The target was the NADP-binding domain-containing 6-phosphogluconate dehydrogenase protein from Halomonas aquamarina, and the stretch modelled here may be only one domain of it. Its sequence was: MKQERIGFIGLGLMGKEMARHILRCGYPLTVLAHRNRSPLEAPCQEGATEVSTPAEMAKNSDIVFICVQTSEQVSEIVSGTESLMDGINT

The binder was a nanobody, a single antibody domain that reaches its target mainly through three variable loops, CDR1, CDR2 and CDR3. Its starting sequence was: QVQLVESGGGSAQPGGSLRLSCAVSGSISSIIYLGWFRQAPGKQRELVARIYSKDGSTNYADSVKGRFTISRDNGWNTVYLQSNSLKPEDSAVYYCNVNTFNSAFLVLRWYWGQGTQVTVSS

Modelled complex:
């Protein structure tokens, strides 16, 4: 059975734990680049791939988890500029 | 979860028609769009047509505009692709595709059918 490709947006305290478990289960994981590099270090060392935009993530993912604090952030990620929905169009 | 089963593929002569169907089962209240993609040997998978659940708006690839029509039943249990004026260039595996968003868990997911072959003779 082919493993689903997973994208993860939001590497705060809870998001980091979820991303770690995903990697430990052996799924291919993509994470979103961020100006604060600290949360990205361990996932990328453990094999996660970094992308620059939600649109790039959508091209490489079958499932995307969103773990951010506000509904405005969710809206921007899903349907804003270079969003998850934009990635499907290409 | 959403499950997809395509049907209606087969052989056609140039200028002919085929009607593709995709049976959709599972939770349909979270659907963002339903659509069709295709992939010919040695090429990347490309969008053919999609229909958005929110407002019924549609999006077509330029190569199929005016020839192909996407539609769905009132219950969103079946999505159709009416493929008219078929050309050899339309030969490909056609995949049903559904995008869902679960707002309770903040999960976007793309589901793909197994594909149905369309072959238009040259």
């Amino acid at each position: 059975m082919k493993q689903e490709r997973i994208g993860f947006i939001g590497l705060g305290l809870m998001g980091k734990e979820m991303a770690r478990h995903i990697l430990r289960c052996g799924y291919p994981l993509t994470v979103l680049a961020h100006r604060n590099r600290s949360p990205l270090e361990a996932p990328c060392q453990e094999g996660a791939t970094e992308v620059s935009t939600p649109a790039e993530m959508a091209k490489n993912s079958d499932i995307v988890f969103i773990c951010v604090q506000t509904s405005e952030q969710v809206s921007e990620i899903v349907s804003g500029t270079e969003s998850l929905m934009d990635g499907i169009n290409t | 979860q959403v499950q997809l089963v395509e049907s209606g593929g087969g052989s056609a002569q140039p200028g002919g028609s085929l009607r593709l169907s995709c049976a959709v089962s599972g939770s349909i209240s979270s659907i963002i769009y339903l659509g069709w993609f295709r992939q010919a040997p040695g090429k990347q998978r490309e969008l053919v047509a999609r229909i958005y659940s929110k407002d019924g708006s549609t999006n077509y690839a330029d190569s199929v505009k005016g020839r192909f029509t996407i539609s769905r039943d009132n219950g969103w249990n079946t999505v159709y692709l009416q493929s008219n004026s078929l050309k050899p260039e339309d030969s490909a595996v056609y995949y049903c595709n559904v995008n869902t968003f679960n707002s309770a868990f903040l999960v976007l997911r793309w589901y793909w059918g197994q594909g149905t072959q369309v072959t238009v003779s040259s």

Residues in both chains are numbered sequentially along the sequences shown. The structures and the effects of the substitutions were all determined computationally, the effects from scores of the modelled interface, and none of them was measured by experiment.

In the starting model, CDR3 did most of the work. It ran alongside a target strand, Ile63 to Ile66, and three of its residues paired with the target backbone to backbone: Leu106 with Ile66, Leu108 with Val64, and Trp110 with Asp62. The side chains of Leu106 and Leu108 lay against the greasy target residues Ile66, Val74, Val78 and Leu84, while those of Val107 and Arg109 reached Phe65 and Ile63. Arg109 also formed a salt bridge with the target's Glu4, and Trp110 covered Ala58, Asp62, Val64 and Ile88. The other two loops contributed less. Ile32 and Tyr33 of CDR1 rested on Met85, with Tyr33 also touching Ile88, and Arg50 of CDR2 hydrogen-bonded to Asn89.

The first round made the substitution R109P in CDR3. The arginine had paired its positive charge with the target's Glu4 and lain against Ile63. With proline there, the modelled interaction became much weaker, and the starting design remained the parent. The model no longer settled on a dependable placement for the binder, so no new contacts could be read. Proline carries no charge to offer Glu4, which probably contributed to the loss.

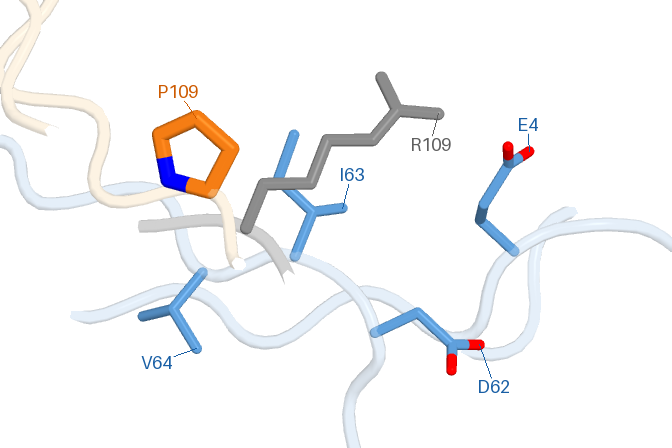
R109P in CDR3, with the old side chain in gray, the new one in orange and the target's Glu4, Asp62, Ile63 and Val64 in blue. Each close-up shows one of several predicted models, with close polar atoms joined by dashes; the text follows the consensus of the predictions, so the two can differ.

The next round turned to the start of the paired stretch, with the substitution L106W. In the parent, Leu106 held Ile66 through its backbone and covered Ile66 and Val74 with its side chain. The modelled interaction got stronger, and L106W was carried forward into a new parent. The backbone pairing survived, and the tryptophan now reached Val68, Thr70 and Ser71 as well as the two residues leucine had touched. Elsewhere, the binder's Phe37 came to rest on the target's Ile88. A larger aromatic surface spread over more of the target is the likely reason for the gain.

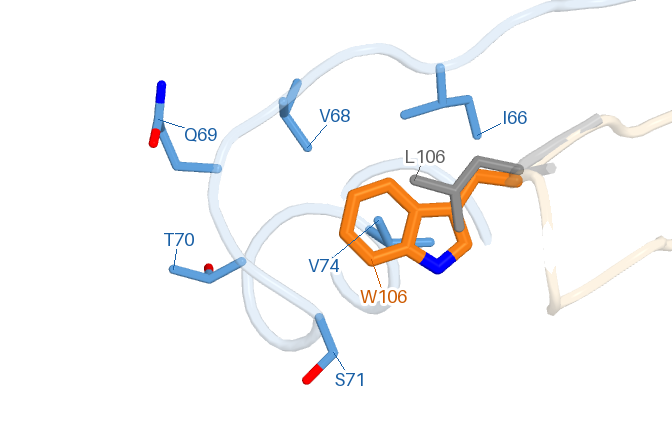
L106W in CDR3, beside the target's Ile66, Val68, Gln69, Thr70, Ser71 and Val74.

One position earlier in CDR3, the substitution was F105K. Phe105 had only grazed the target's Ile66. The predicted interaction weakened greatly, and the parent stood. No reliable placement came out of the model. The slight contact of Phe105 does not explain so large an effect; the exchange of a greasy ring for a charged chain may have disturbed the loop itself, but that is conjecture.

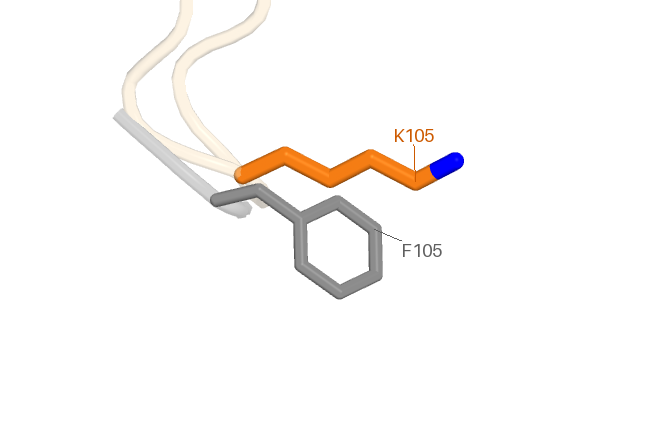
F105K in CDR3, a position with no target residue close enough to be drawn.

L108A came next, in the middle of the paired stretch. In the parent, Leu108 joined its backbone to that of Val64 and laid its side chain on Leu84. The modelled interaction grew stronger again, and the alanine was kept alongside Trp106. The backbone pairing with Val64 remained, while the side-chain contact with Leu84 was gone. Around it, Tyr52 gained contact with Met85 and Phe101 with Ile66, whereas Tyr33 let go of Met85 and Trp106 of Ser71. These exchanges do not clearly account for the improvement. They do suggest that this position depended more on its backbone than on a bulky side chain.

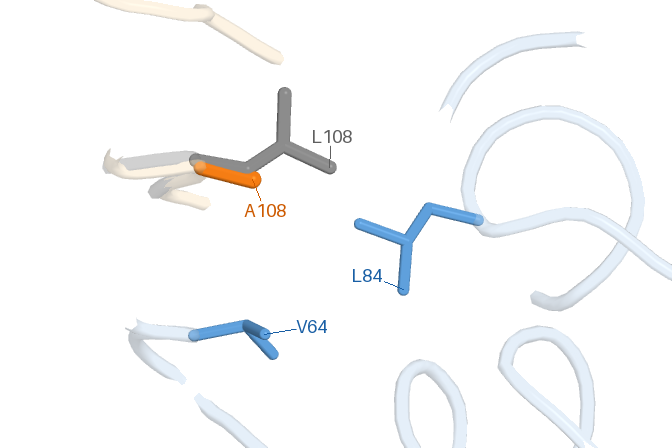
L108A in CDR3, with the target's Val64 and Leu84.

A second substitution at position 109, R109D, was then made in the new parent, where the arginine still bridged to Glu4 and lay on Ile63. The predicted interaction was much weaker, and the parent was unchanged. Once more the binder had no trustworthy position on the target. Aspartate is negatively charged, as is Glu4, so an attraction had probably been replaced by a repulsion.

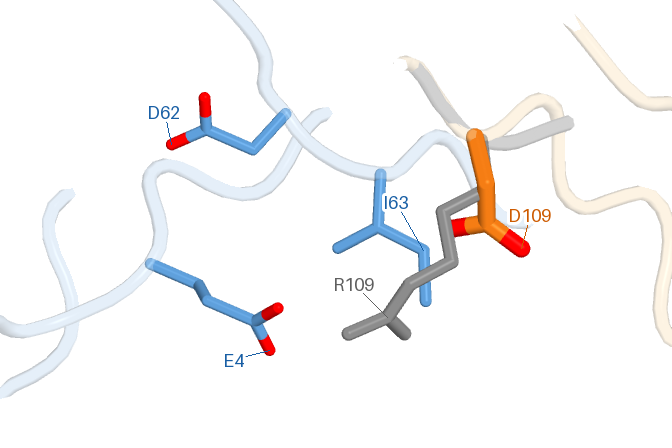
R109D in CDR3, the variant laid onto the parent's pose, with the target's Glu4, Asp62 and Ile63.

In CDR2, the substitution R50S followed. Arg50 made only slight contact with Met85 and Ile88 in this parent, its earlier hydrogen bond to Asn89 no longer being present. By the model's estimate the interaction weakened severely, and Arg50 stayed. The serine variant gave no pose that could be relied on. Serine is short and uncharged, so it could not replace the arginine's reach or its charge, although the parent's sparse contacts here leave the size of the effect partly unexplained.

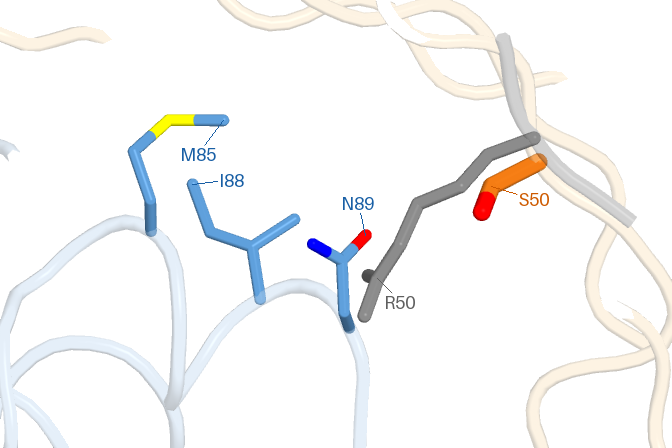
R50S in CDR2, with the target's Met85, Ile88 and Asn89.

The round after that exchanged another CDR2 residue, Tyr52, for phenylalanine: Y52F. The tyrosine lay against the target's Met85. The modelled interaction became weaker, though not drastically, and Tyr52 was retained. Phenylalanine kept the same contact with Met85, so the contacts show no difference. All that had been removed was the hydroxyl group, whose polar character may have helped at this spot.

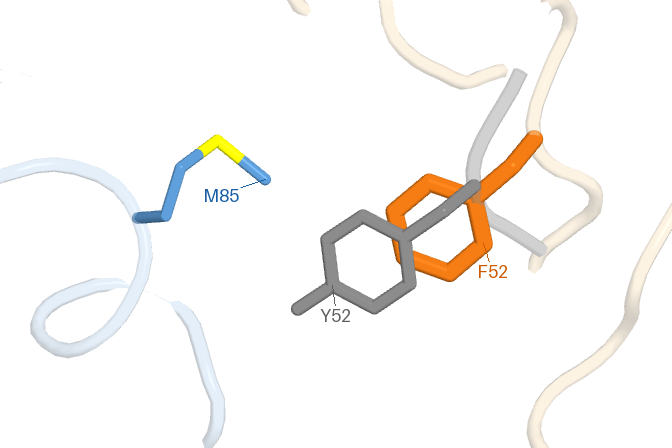
Y52F in CDR2, with the target's Met85.

Position 109 was changed a third time, by R109I. The arginine had the same two partners as before, Glu4 through charge and Ile63 through packing. A much weaker interaction was predicted, and the parent went on unaltered. The model could not place this variant with any assurance either. Isoleucine could in principle have suited Ile63, but it has no charge for Glu4, and that is the likelier root of the loss.

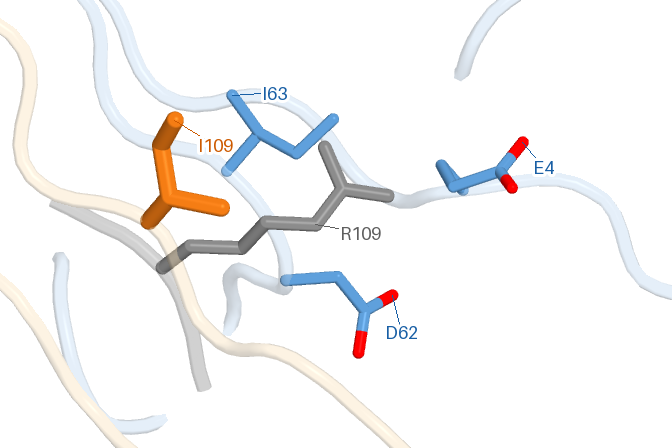
R109I in CDR3, with the target's Glu4, Asp62 and Ile63.

F101Y, near the beginning of CDR3, added a single hydroxyl group to a ring. Phe101 sat among the target's Ile66, Val74 and Val78, all of them greasy. The computed interaction fell away sharply, and phenylalanine was kept. No firm placement was found for the tyrosine form. A polar group introduced among such neighbors was probably unwelcome.

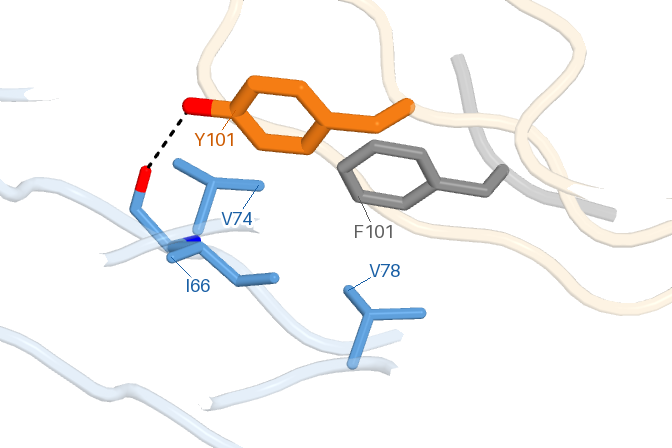
F101Y in CDR3, with the target's Ile66, Val74 and Val78.

Two residues earlier, the substitution was N99L. Asn99 had no steady contact with the target. Here the modelled interaction became much stronger, and N99L joined Trp106 and Ala108 in the parent. The leucine now lay on Met85. Ile32 also reached Val78, Trp110 reached Ser61, and the side chain of Arg50 hydrogen-bonded to the backbone of Met85, while Phe101 gave up Ile66. A greasy side chain meeting the greasy Met85 is the simplest explanation, perhaps helped by the contacts that appeared around it.

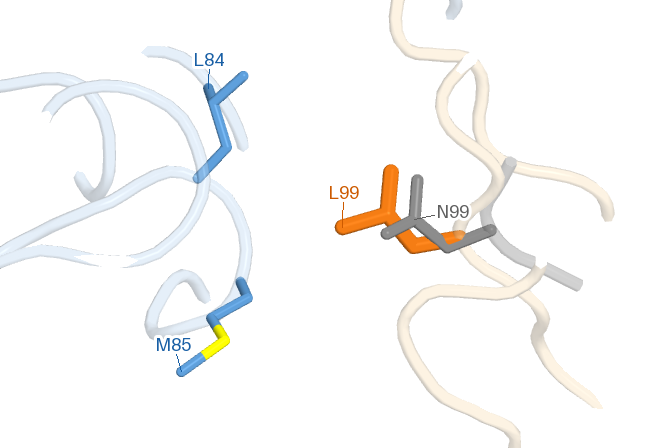
N99L in CDR3, with the target's Leu84 and Met85.

With that parent, Tyr52 was revisited through Y52R. The tyrosine now did two things: it lay on Met85, and its side chain hydrogen-bonded to the backbone of that same residue. The predicted interaction was weaker, and the tyrosine remained. The arginine turned to Ser79 with a hydrogen bond and left Met85. Phe101 regained Ile66, but Leu47 lost Ile88, and Arg50 lost its hydrogen bonds to the backbone of Asp86 and Gly87. The new bond probably did not make up for what was given up around Met85.

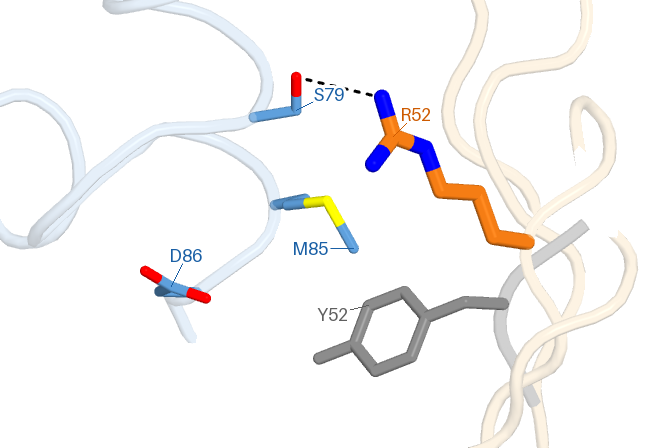
Y52R in CDR2, with the target's Ser79, Met85 and Asp86.

W110L was the next substitution, at the far end of the paired stretch of CDR3. Trp110 touched Ala58, Ser61, Asp62, Val64, Leu84 and Asn89, and its backbone paired with that of Asp62. The modelled interaction weakened greatly, so the tryptophan was kept. No dependable pose remained from which to read new contacts. Leucine is smaller and not aromatic, and presumably could not cover so broad a patch.

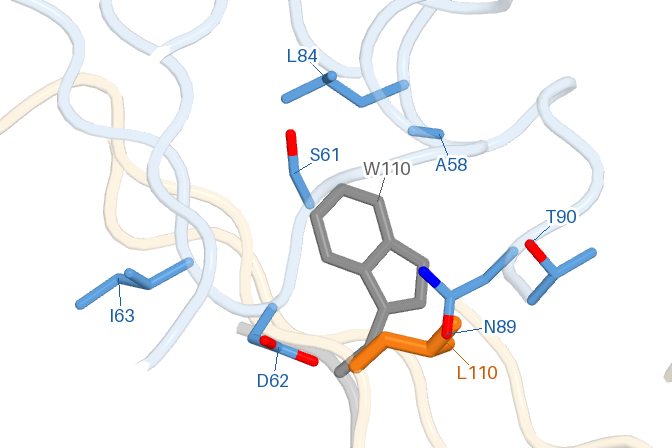
W110L in CDR3, the variant laid onto the parent's pose, with the target's Ala58, Ser61, Asp62, Ile63, Leu84, Asn89 and Thr90.

Tyr52 was then exchanged for a small polar residue, in Y52N. The parent's tyrosine still combined its packing on Met85 with a hydrogen bond to that residue's backbone. Calculation again gave a weaker interaction, and the parent held. Asparagine stayed against Met85 but without the hydrogen bond. Leu99 added Leu84 and Phe101 added Ile66, while Trp112 lost Thr90. The smaller, non-aromatic side chain was probably a poorer cover for Met85.

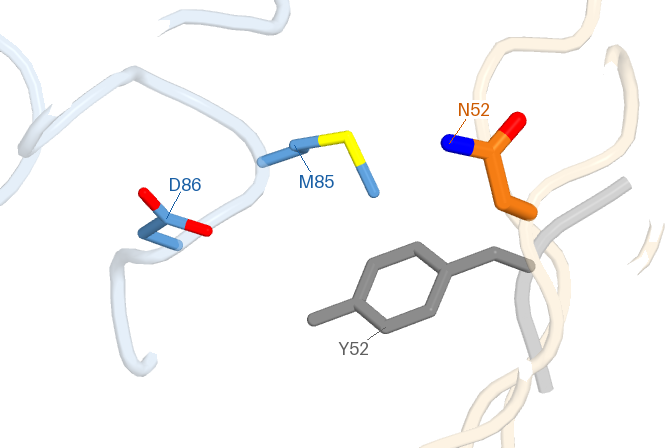
Y52N in CDR2, with the target's Met85 and Asp86.

A greasy replacement at the same position, Y52L, was made next, against the same pair of tyrosine contacts. The outcome was a weaker modelled interaction, and Tyr52 stayed in place. Leucine still lay on Met85, but it cannot form a side-chain hydrogen bond. Arg50 gained packing on Met85 and a salt bridge with Asp86, and lost its hydrogen bond to the Asp86 backbone. Phe101 gained Ile66, while Ile32 lost Met85 and Leu47 lost Ile88. The missing polar group of tyrosine is a plausible cause, though the surrounding shifts blur the picture.

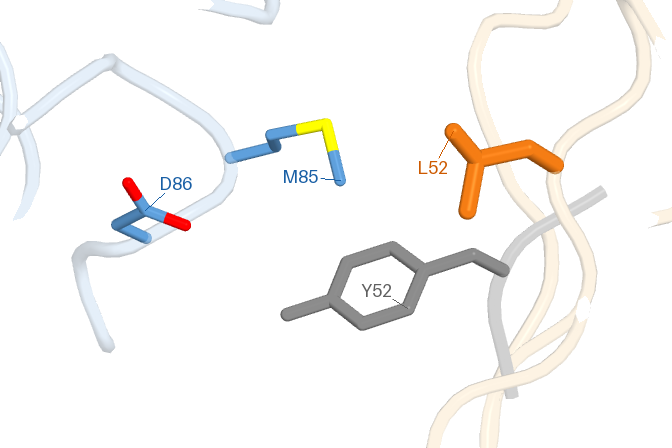
Y52L in CDR2, with the target's Met85 and Asp86.

The substitution L99K returned to CDR3, where Leu99 rested on Met85. The predicted interaction became far weaker, and the leucine was retained. The model lost its confident placement of the binder. A charged lysine was probably a poor partner for the greasy side chain of Met85.

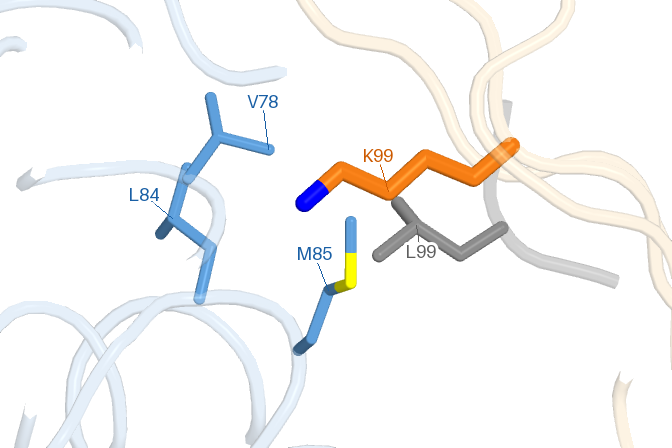
L99K in CDR3, with the target's Val78, Leu84 and Met85.

Arg50 was changed once more, this time to an uncharged chain of fair length, in R50M. In the parent, the arginine's side chain hydrogen-bonded to the backbone of Met85, Asp86 and Gly87. The modelled interaction weakened greatly, and the parent was again left as it was. Methionine made no steady contact with the target, Tyr52 lost its hydrogen bond to the Met85 backbone, and Trp112 lost Thr90. Methionine cannot supply the arginine's hydrogen bonds, which likely explains much of the drop.

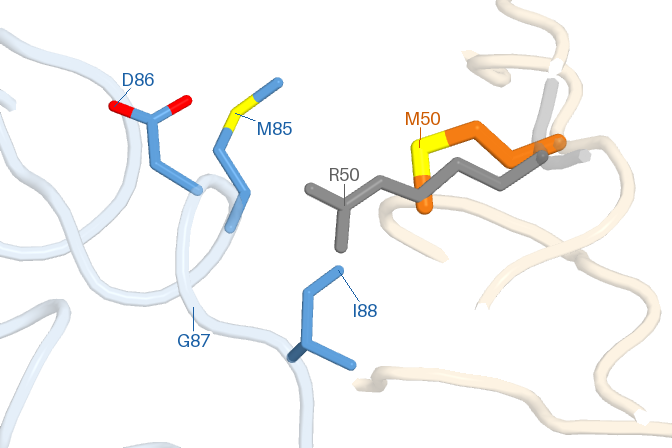
R50M in CDR2, with the target's Met85, Asp86, Gly87 and Ile88.

The best design overall was thus the parent carrying L106W, L108A and N99L, with a predicted interaction much stronger than that of the starting nanobody. Its sequence was: QVQLVESGGGSAQPGGSLRLSCAVSGSISSIIYLGWFRQAPGKQRELVARIYSKDGSTNYADSVKGRFTISRDNGWNTVYLQSNSLKPEDSAVYYCNVLTFNSAFWVARWYWGQGTQVTVSS

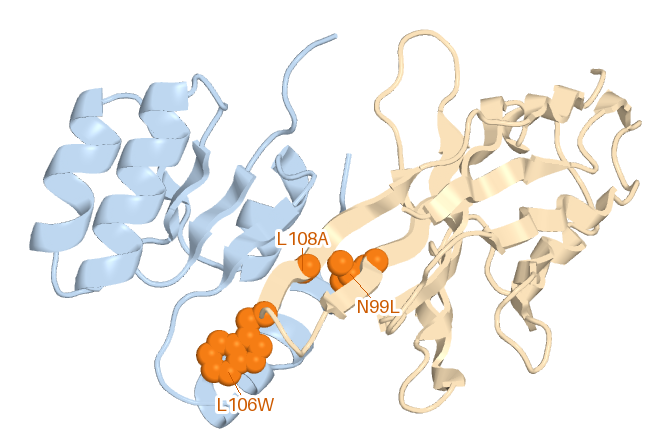
The whole complex, with the target in pale blue, the binder in pale orange and the side chains that differ from the start as orange spheres.

Taken together, the predictions favored a binder that laid CDR3 along the Ile63 to Ile66 strand and kept its backbone paired with Asp62, Val64 and Ile66. Position 106 favored a broad aromatic side chain, whereas position 108 accepted a small one. At 110 the large tryptophan was preferred over leucine. Position 109 called for a positive charge facing Glu4, since proline, aspartate and isoleucine all fared badly there. Against Met85, position 99 favored a greasy residue and not a charged one, and beside Val74 and Val78, position 101 favored a ring without a hydroxyl group. Position 52 favored tyrosine, which offers both a ring and a polar group; its four replacements weakened the modelled interaction without abolishing the pose. Arginine at 50 appeared important, as neither a short polar residue nor a longer uncharged one replaced it. What the predictions advise against is a lysine at 99, loss of the arginines at 50 and 109, and lysine at 105, although the contacts leave that last effect unexplained, along with the benefit of alanine at 108. Whether any of these nanobodies binds in reality remains unknown.